# Nanobody mutations against an anti-sigma factor antagonist

Target, an anti-sigma factor antagonist from Bacillota: MSFQIEKFIEDKKVRIVPVGDLDIVNSKGFKDEVLKLMDENQEILIDGEKLDYMDSTGLGVLISLYKKAKSTNSKLRLTKLKPNIYKLLDITGLNNVFEII

Starting nanobody (VHH): EVQLQASGGGLVQAGGSLRLSCAASGRTFRNYTDAWFRQAPGKEREFVTAIIGSGARTSYTDSVKGRFTISRDNAKNTVYLEMNSLKPEDTAVYYCATVGFPLAPSQLEPDYFLYWGQGTQVTVSS

This is the structural model for those sequences.
Amino acid sequence: MSFQIEKFIEDKKVRIVPVGDLDIVNSKGFKDEVLKLMDENQEILIDGEKLDYMDSTGLGVLISLYKKAKSTNSKLRLTKLKPNIYKLLDITGLNNVFEII
Amino acid sequence: EVQLQASGGGLVQAGGSLRLSCAASGRTFRNYTDAWFRQAPGKEREFVTAIIGSGARTSYTDSVKGRFTISRDNAKNTVYLEMNSLKPEDTAVYYCATVGFPLAPSQLEPDYFLYWGQGTQVTVSS
């Protein structure tokens, strides 16, 4: 499975589009990439339009990114989540933790 | 609101034992990871042990293997840490933490846990 990260940067805002499956194979790489962008930008939007699957490893990455954003006073938002991803957030209680637009 | 209350710390002689408790309330998720971390003066908070998911999987940092045991009582919504053969190096504030899904072993670090207790002091005298 080929996982890719598409990035669109405008001023201090970046839209990050994970493509494929976010699982144990690529979760660390995704985390590291987003953390670098958070160091340089104030608003991070993770766009789930091309995110087909996510497991608990990916959920853990989202938690770590959320905590980093809070500590650096950055904005982290999620958007365009597919129904299976949104359900995963709901059953784990994370739909009230993340800002989903 | 998820709240965790750690207790059971104290002063003990080297070689002694203590049992820490972490009572949880307000949990609405089902398949969680519970962990103990500790922080000695002047040091970073470090992982001690975790009980992951349904409780069949546990993980321990090397320095406590064979001496510490984590367990969970689901009826009481409480996690325990049995500490035996205590050493002065175990002196720290012990914190319990949780998150609402099973973490991978590589994710047993502070930044992957959402909810934290206030901590309980353990002091081991030589």

The site is largely helical, with a hydrophobic patch around target Leu59, Ile63 and Leu94 and positive charges at target Lys31 and Lys67. The binder meets it through CDR3, with Phe101 on the patch and Asp111 salt-bridged to target Lys31.

All structures and binding effects are computed, not measured. Numbering is sequential along each chain, and every mutation is made in the binder, on the best design so far.

## Phe29 to Glu, Gly55 to Glu, Pro110 to Ala

This variant is predicted to hold the target more tightly than the starting design. Neither glutamate, in CDR1 or CDR2, makes a steady contact, and Ala110 keeps proline's backbone hydrogen bond to target Lys67. Binder Arg30 newly bonds to the backbone of target Ile91 and packs on Thr92, which may help. No mutation can be credited alone, and all carry forward.

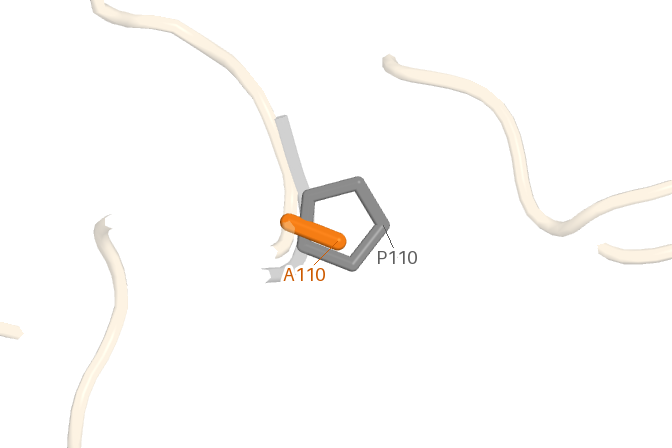
Pro110 to Ala, with the old side chain gray and the new orange; target residues, blue in close-ups, are too distant to appear. Here and below, any dashes link polar atoms that lie close in one sampled model; the text counts only contacts that most of the models share.

## Arg30 to Ser, Ala56 to Gly, Leu103 to Ile

The modelled variant associates more readily than the best design so far. Ser30 gives up arginine's bonds to the backbone of target Asp90 and Ile91, while positions 56 and 103 stay out of contact. Binder Asp111 gains packing on target Ser64 and a backbone bond to Lys67, so better CDR3 seating may outweigh the loss. These mutations are kept.

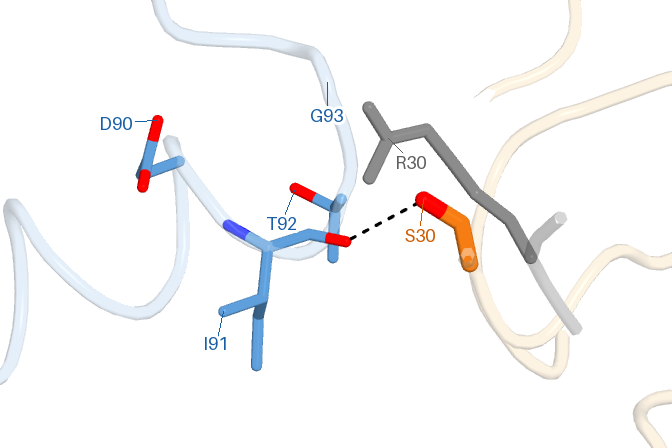
Arg30 to Ser, beside target Asp90, Ile91, Thr92 and Gly93.

## Ser106 to Gly

Prediction places this variant below the best design so far. Neither residue contacts the target steadily, so contacts leave the drop unexplained. Glycine may make CDR3 too flexible, and serine stays.

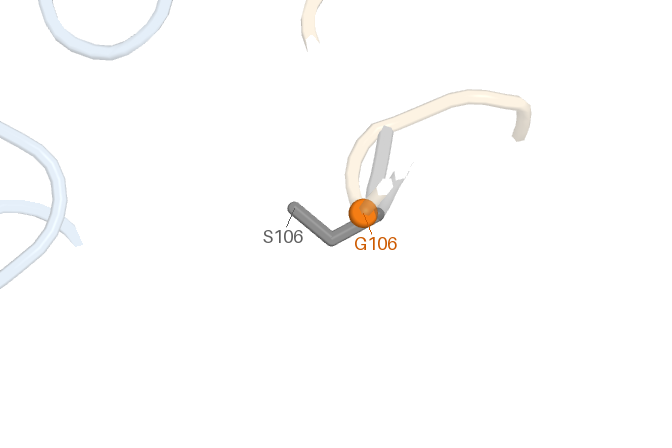
Ser106 to Gly, with no target residue near enough to draw.

## Ala110 to Gly, Phe113 to Leu, Leu114 to Phe

The complex is predicted to form far less readily, and no reliable pose emerges. Ala110 and Phe113 had bonded to target Lys67 through the backbone, while Leu114 rested on target Tyr66 and Val97. Altered loop shape or crowding could be responsible, and the set is dropped.

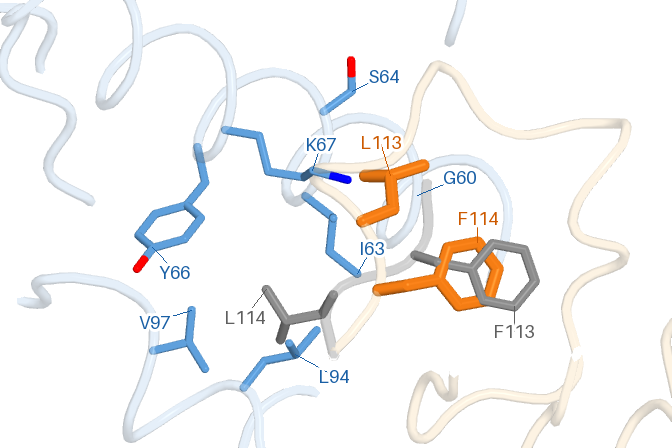
Leu114 to Phe and Phe113 to Leu, overlaid on the earlier pose near target Ile63, Tyr66, Lys67 and Val97.

## Tyr115 to Leu

The binder is expected to hold on more loosely. Tyrosine only grazes target Val97, but with leucine that contact disappears, as does binder Asp111's backbone bond to target Lys67. The ring may support the end of CDR3, and it is retained.

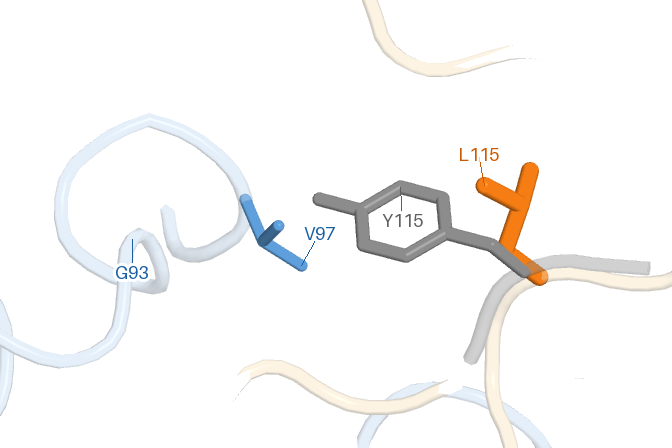
Tyr115 to Leu, near target Gly93 and Val97.

## Val99 to Trp, Asp111 to Thr, Leu114 to Ile

Predicted association is far poorer, with no dependable pose. Neutral threonine cannot replace aspartate's salt bridge to target Lys31. Tryptophan adds bulk where valine brushed target Ile63, and isoleucine reshapes the side chain facing target Tyr66 and Val97. Any of these could contribute, and none is kept.

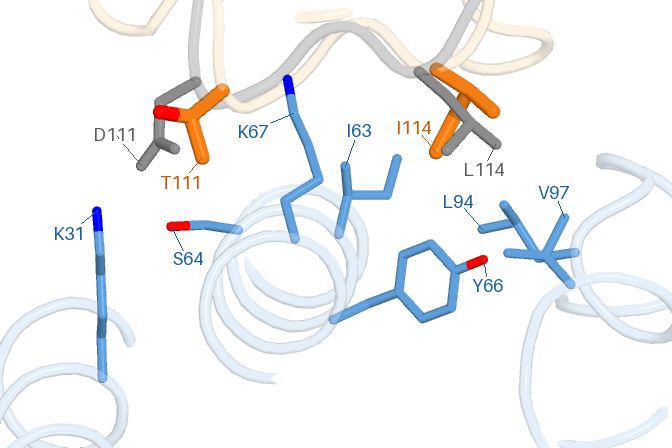
Leu114 to Ile and Asp111 to Thr, overlaid on the earlier pose near target Lys31, Tyr66, Lys67 and Val97.

## Gly100 to Thr

Modelling puts this variant above the best design so far. Glycine scarcely reaches target Thr92, whereas threonine hydrogen-bonds to its backbone. That bond, perhaps with a stiffer loop beside binder Phe101, plausibly explains the gain. Thr100 carries forward.

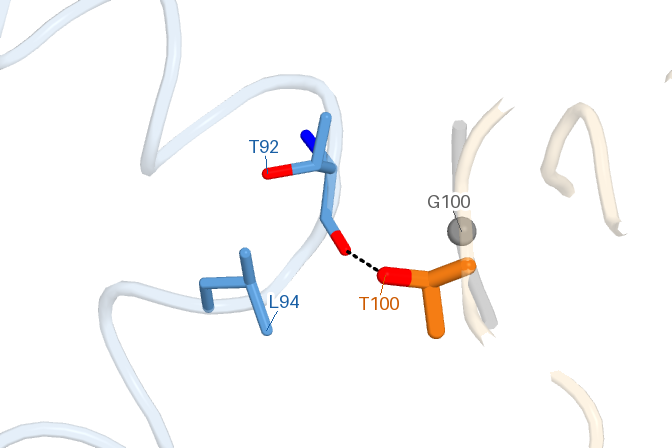
Gly100 to Thr, beside target Thr92 and Leu94.

## Glu55 to Gly, Gly56 to Ala, Thr100 to Gly

With these reversions, the computed complex forms far less readily. The bond to target Thr92 goes, along with binder Asp111's backbone bond to target Lys67. Positions 55 and 56 make no steady contact either way, though an indirect effect is possible. The reversions are discarded.

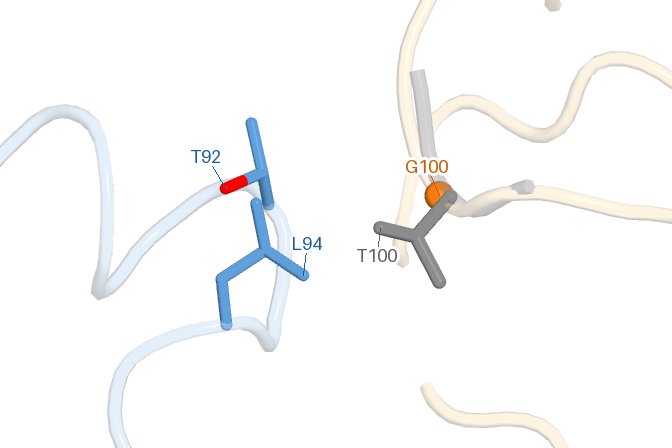
Thr100 to Gly, beside target Thr92 and Leu94.

## Phe101 to Gly, Phe113 to Tyr, Leu114 to Tyr

The predicted hold is far looser, and the binder finds no clear pose. Glycine removes the ring covering target Ser56, Leu59, Ile63 and Leu94, a likely cost. The tyrosines also add bulk and polarity near target Tyr66 and Lys67, so the cause may be shared. Nothing carries forward.

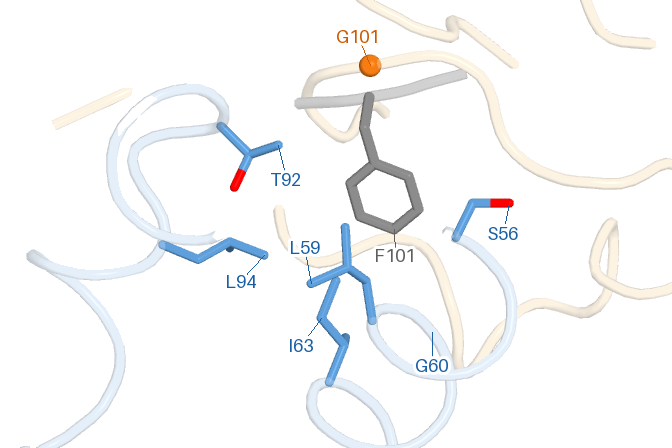
Phe101 to Gly, overlaid on the earlier pose near target Ser56, Leu59, Ile63 and Leu94.

## Thr100 to Val, Ala110 to Leu, Phe113 to Gln

This variant is expected to associate far less readily, and its placement is uncertain. Valine resembles threonine but lacks a hydroxyl to offer target Thr92. The other mutations could distort the backbone that bonds to target Lys67. The set is rejected.

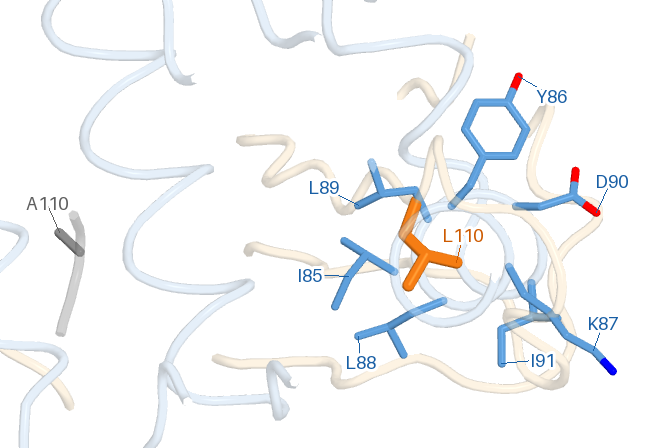
Ala110 to Leu, overlaid on the earlier pose, with target residues Ile85 through Ile91.

## Thr100 to Asn, Pro105 to Ser, Tyr112 to Thr

The prediction falls far below the best design so far. Asn100 lies against target Thr92 without bonding. Thr112 still meets target Gly60 but loses tyrosine's bond to Lys31 and packing on Ser64, probably for lack of reach. Position 105 stays out of contact. Binder Phe101 leaves target Leu94, and binder Asp111's backbone bond shifts from target Lys67 to Ser64. These mutations are dropped.

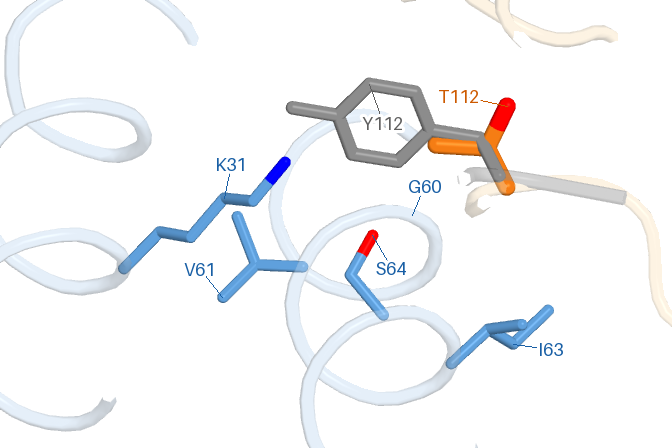
Tyr112 to Thr, near target Lys31, Gly60 and Ser64.

## Pro102 to Leu, Leu114 to Phe, Tyr115 to Phe

Complex formation is predicted to be far poorer, with no trustworthy pose. Pro102 and Tyr115 only skimmed target Ser56 and Val97, respectively, but may shape the loop. Phenylalanine may also fit poorly in leucine's place against target Ile63, Tyr66 and Val97. None is adopted.

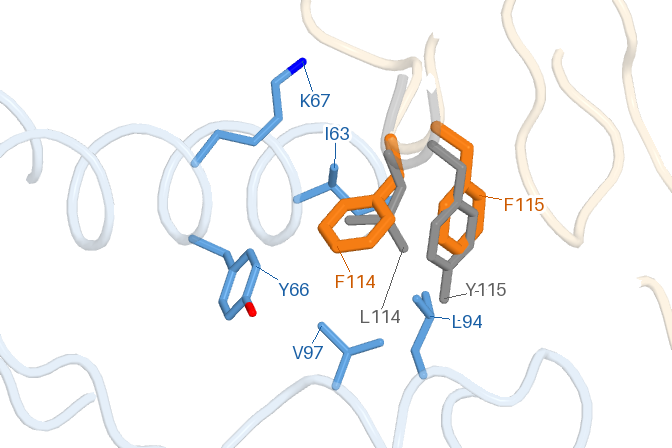
Leu114 to Phe and Tyr115 to Phe, near target Ile63, Tyr66 and Val97.

## Phe101 to Leu, Tyr112 to Lys, Phe113 to Ala

The modelled binder holds on far more loosely and has no well-defined pose. Leu101 offers the hydrophobic patch less surface, and Lys112 may be repelled by target Lys31, tyrosine's former partner. Ala113 removes a ring that may support the backbone facing target Lys67. The aromatic residues stay.

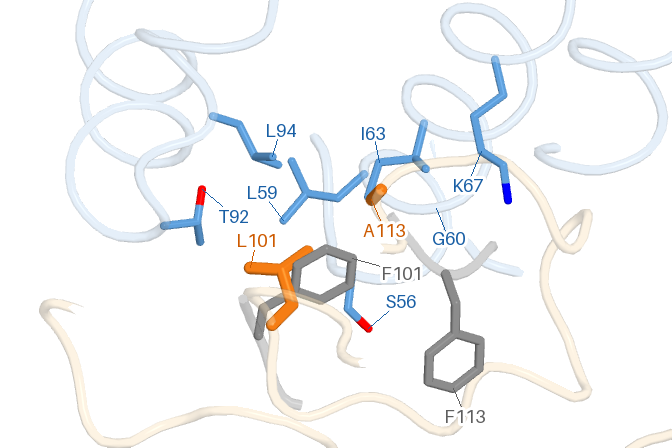
Phe101 to Leu and Phe113 to Ala, overlaid on the earlier pose near target Leu59, Ile63, Lys67 and Leu94.

## Val99 to Tyr, Thr100 to Val, Pro102 to Arg

Predicted association is far weaker. Tyr99 bonds to the backbone of target Ser56 and Gly60 and packs on Gly60 and Ile63, while Arg102 makes a backbone bond to target Ser56. Binder Tyr112 also gains packing. However, Val100 loses the bond to target Thr92, Phe101 leaves target Ile63 and Leu94, and Asp111 loses target Lys67. The new contacts seem to displace more valuable ones, and the variant is discarded.

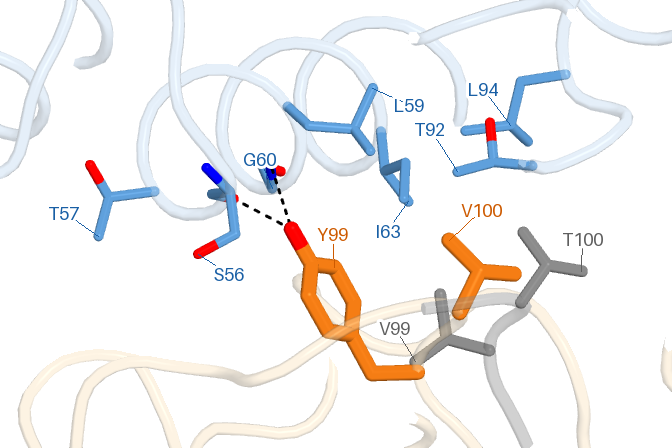
Val99 to Tyr and Thr100 to Val, near target Ser56, Gly60, Ile63 and Thr92.

## Val99 to Ile, Ala104 to Gly, Ser106 to Met

Computation places this variant far below the best design so far. Ile99 brushes target Ile63 as valine did, but positions 104 and 106 lose their faint contacts around target Thr57. Binder Gln107 lets go of that threonine, and binder Tyr112 loses its bond to target Lys31, suggesting a shifted loop. The set is not kept.

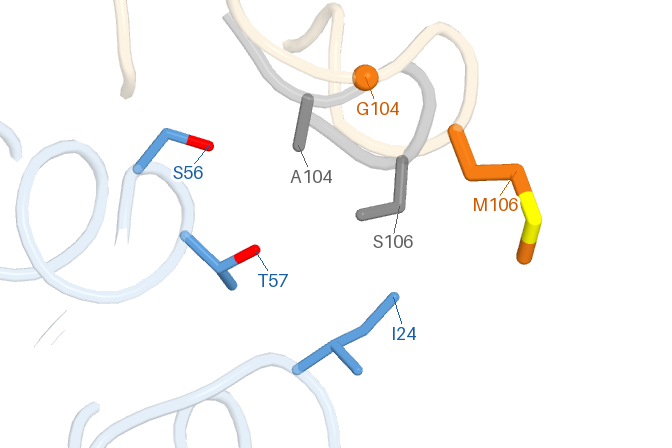
Ala104 to Gly and Ser106 to Met, near target Ile24, Ser56 and Thr57.

## Phe113 to Trp, Leu114 to Phe, Tyr115 to Leu

The complex is expected to form far less readily, and no convincing pose appears. Larger rings may crowd target Ile63, Tyr66 and Lys67, and Leu115 was already unfavorable alone. The mutations are dropped.

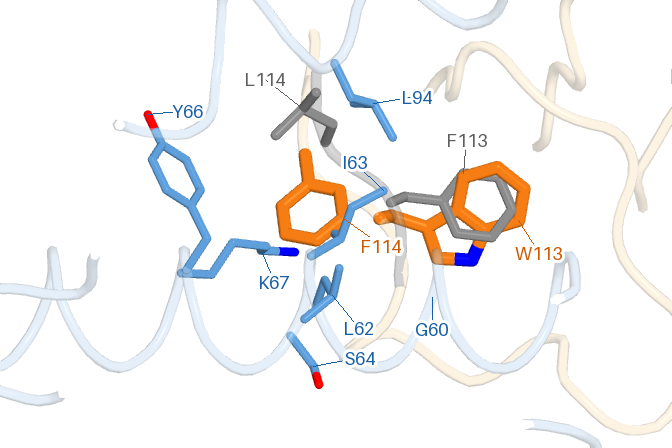
Leu114 to Phe and Phe113 to Trp, overlaid on the earlier pose near target Ile63, Tyr66 and Lys67.

## The resulting design

The best design overall is the Gly100 to Thr variant, which also carries Glu29, Ser30, Glu55, Gly56, Ile103 and Ala110. It is predicted to bind far better than the starting nanobody, with a confidently modelled interface.

Final sequence: EVQLQASGGGLVQAGGSLRLSCAASGRTESNYTDAWFRQAPGKEREFVTAIIGSEGRTSYTDSVKGRFTISRDNAKNTVYLEMNSLKPEDTAVYYCATVTFPIAPSQLEADYFLYWGQGTQVTVSS

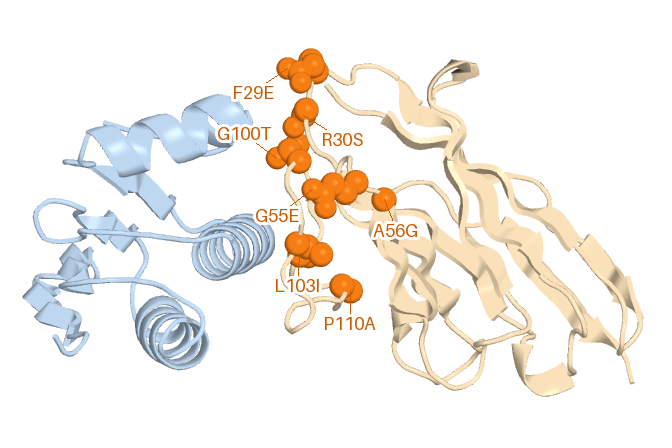
The final complex, with the target pale blue, the binder pale orange and mutated side chains as orange spheres.

## What this target wants

The predictions favor an interface carried by CDR3. Its hydrophobic contacts come from aromatic Phe101 on target Leu59, Ile63 and Leu94, and aliphatic Leu114 on target Ile63, Tyr66 and Val97. Around them, Thr100 and Gln107 supply polar side chains for the backbones of target Thr92 and Thr57, respectively. Acidic Asp111 and long, aromatic Tyr112 engage target Lys31, while the backbone at binder positions 110, 111 and 113 holds target Lys67.

Single mutations support threonine over glycine at 100, serine over glycine at 106 and tyrosine over leucine at 115. Other warnings rest on combined mutations and are less certain: the predictions disfavor extra bulk at 99, shrinking Phe101, replacing Phe113 or Leu114, and removing the binder's partners for target Lys31.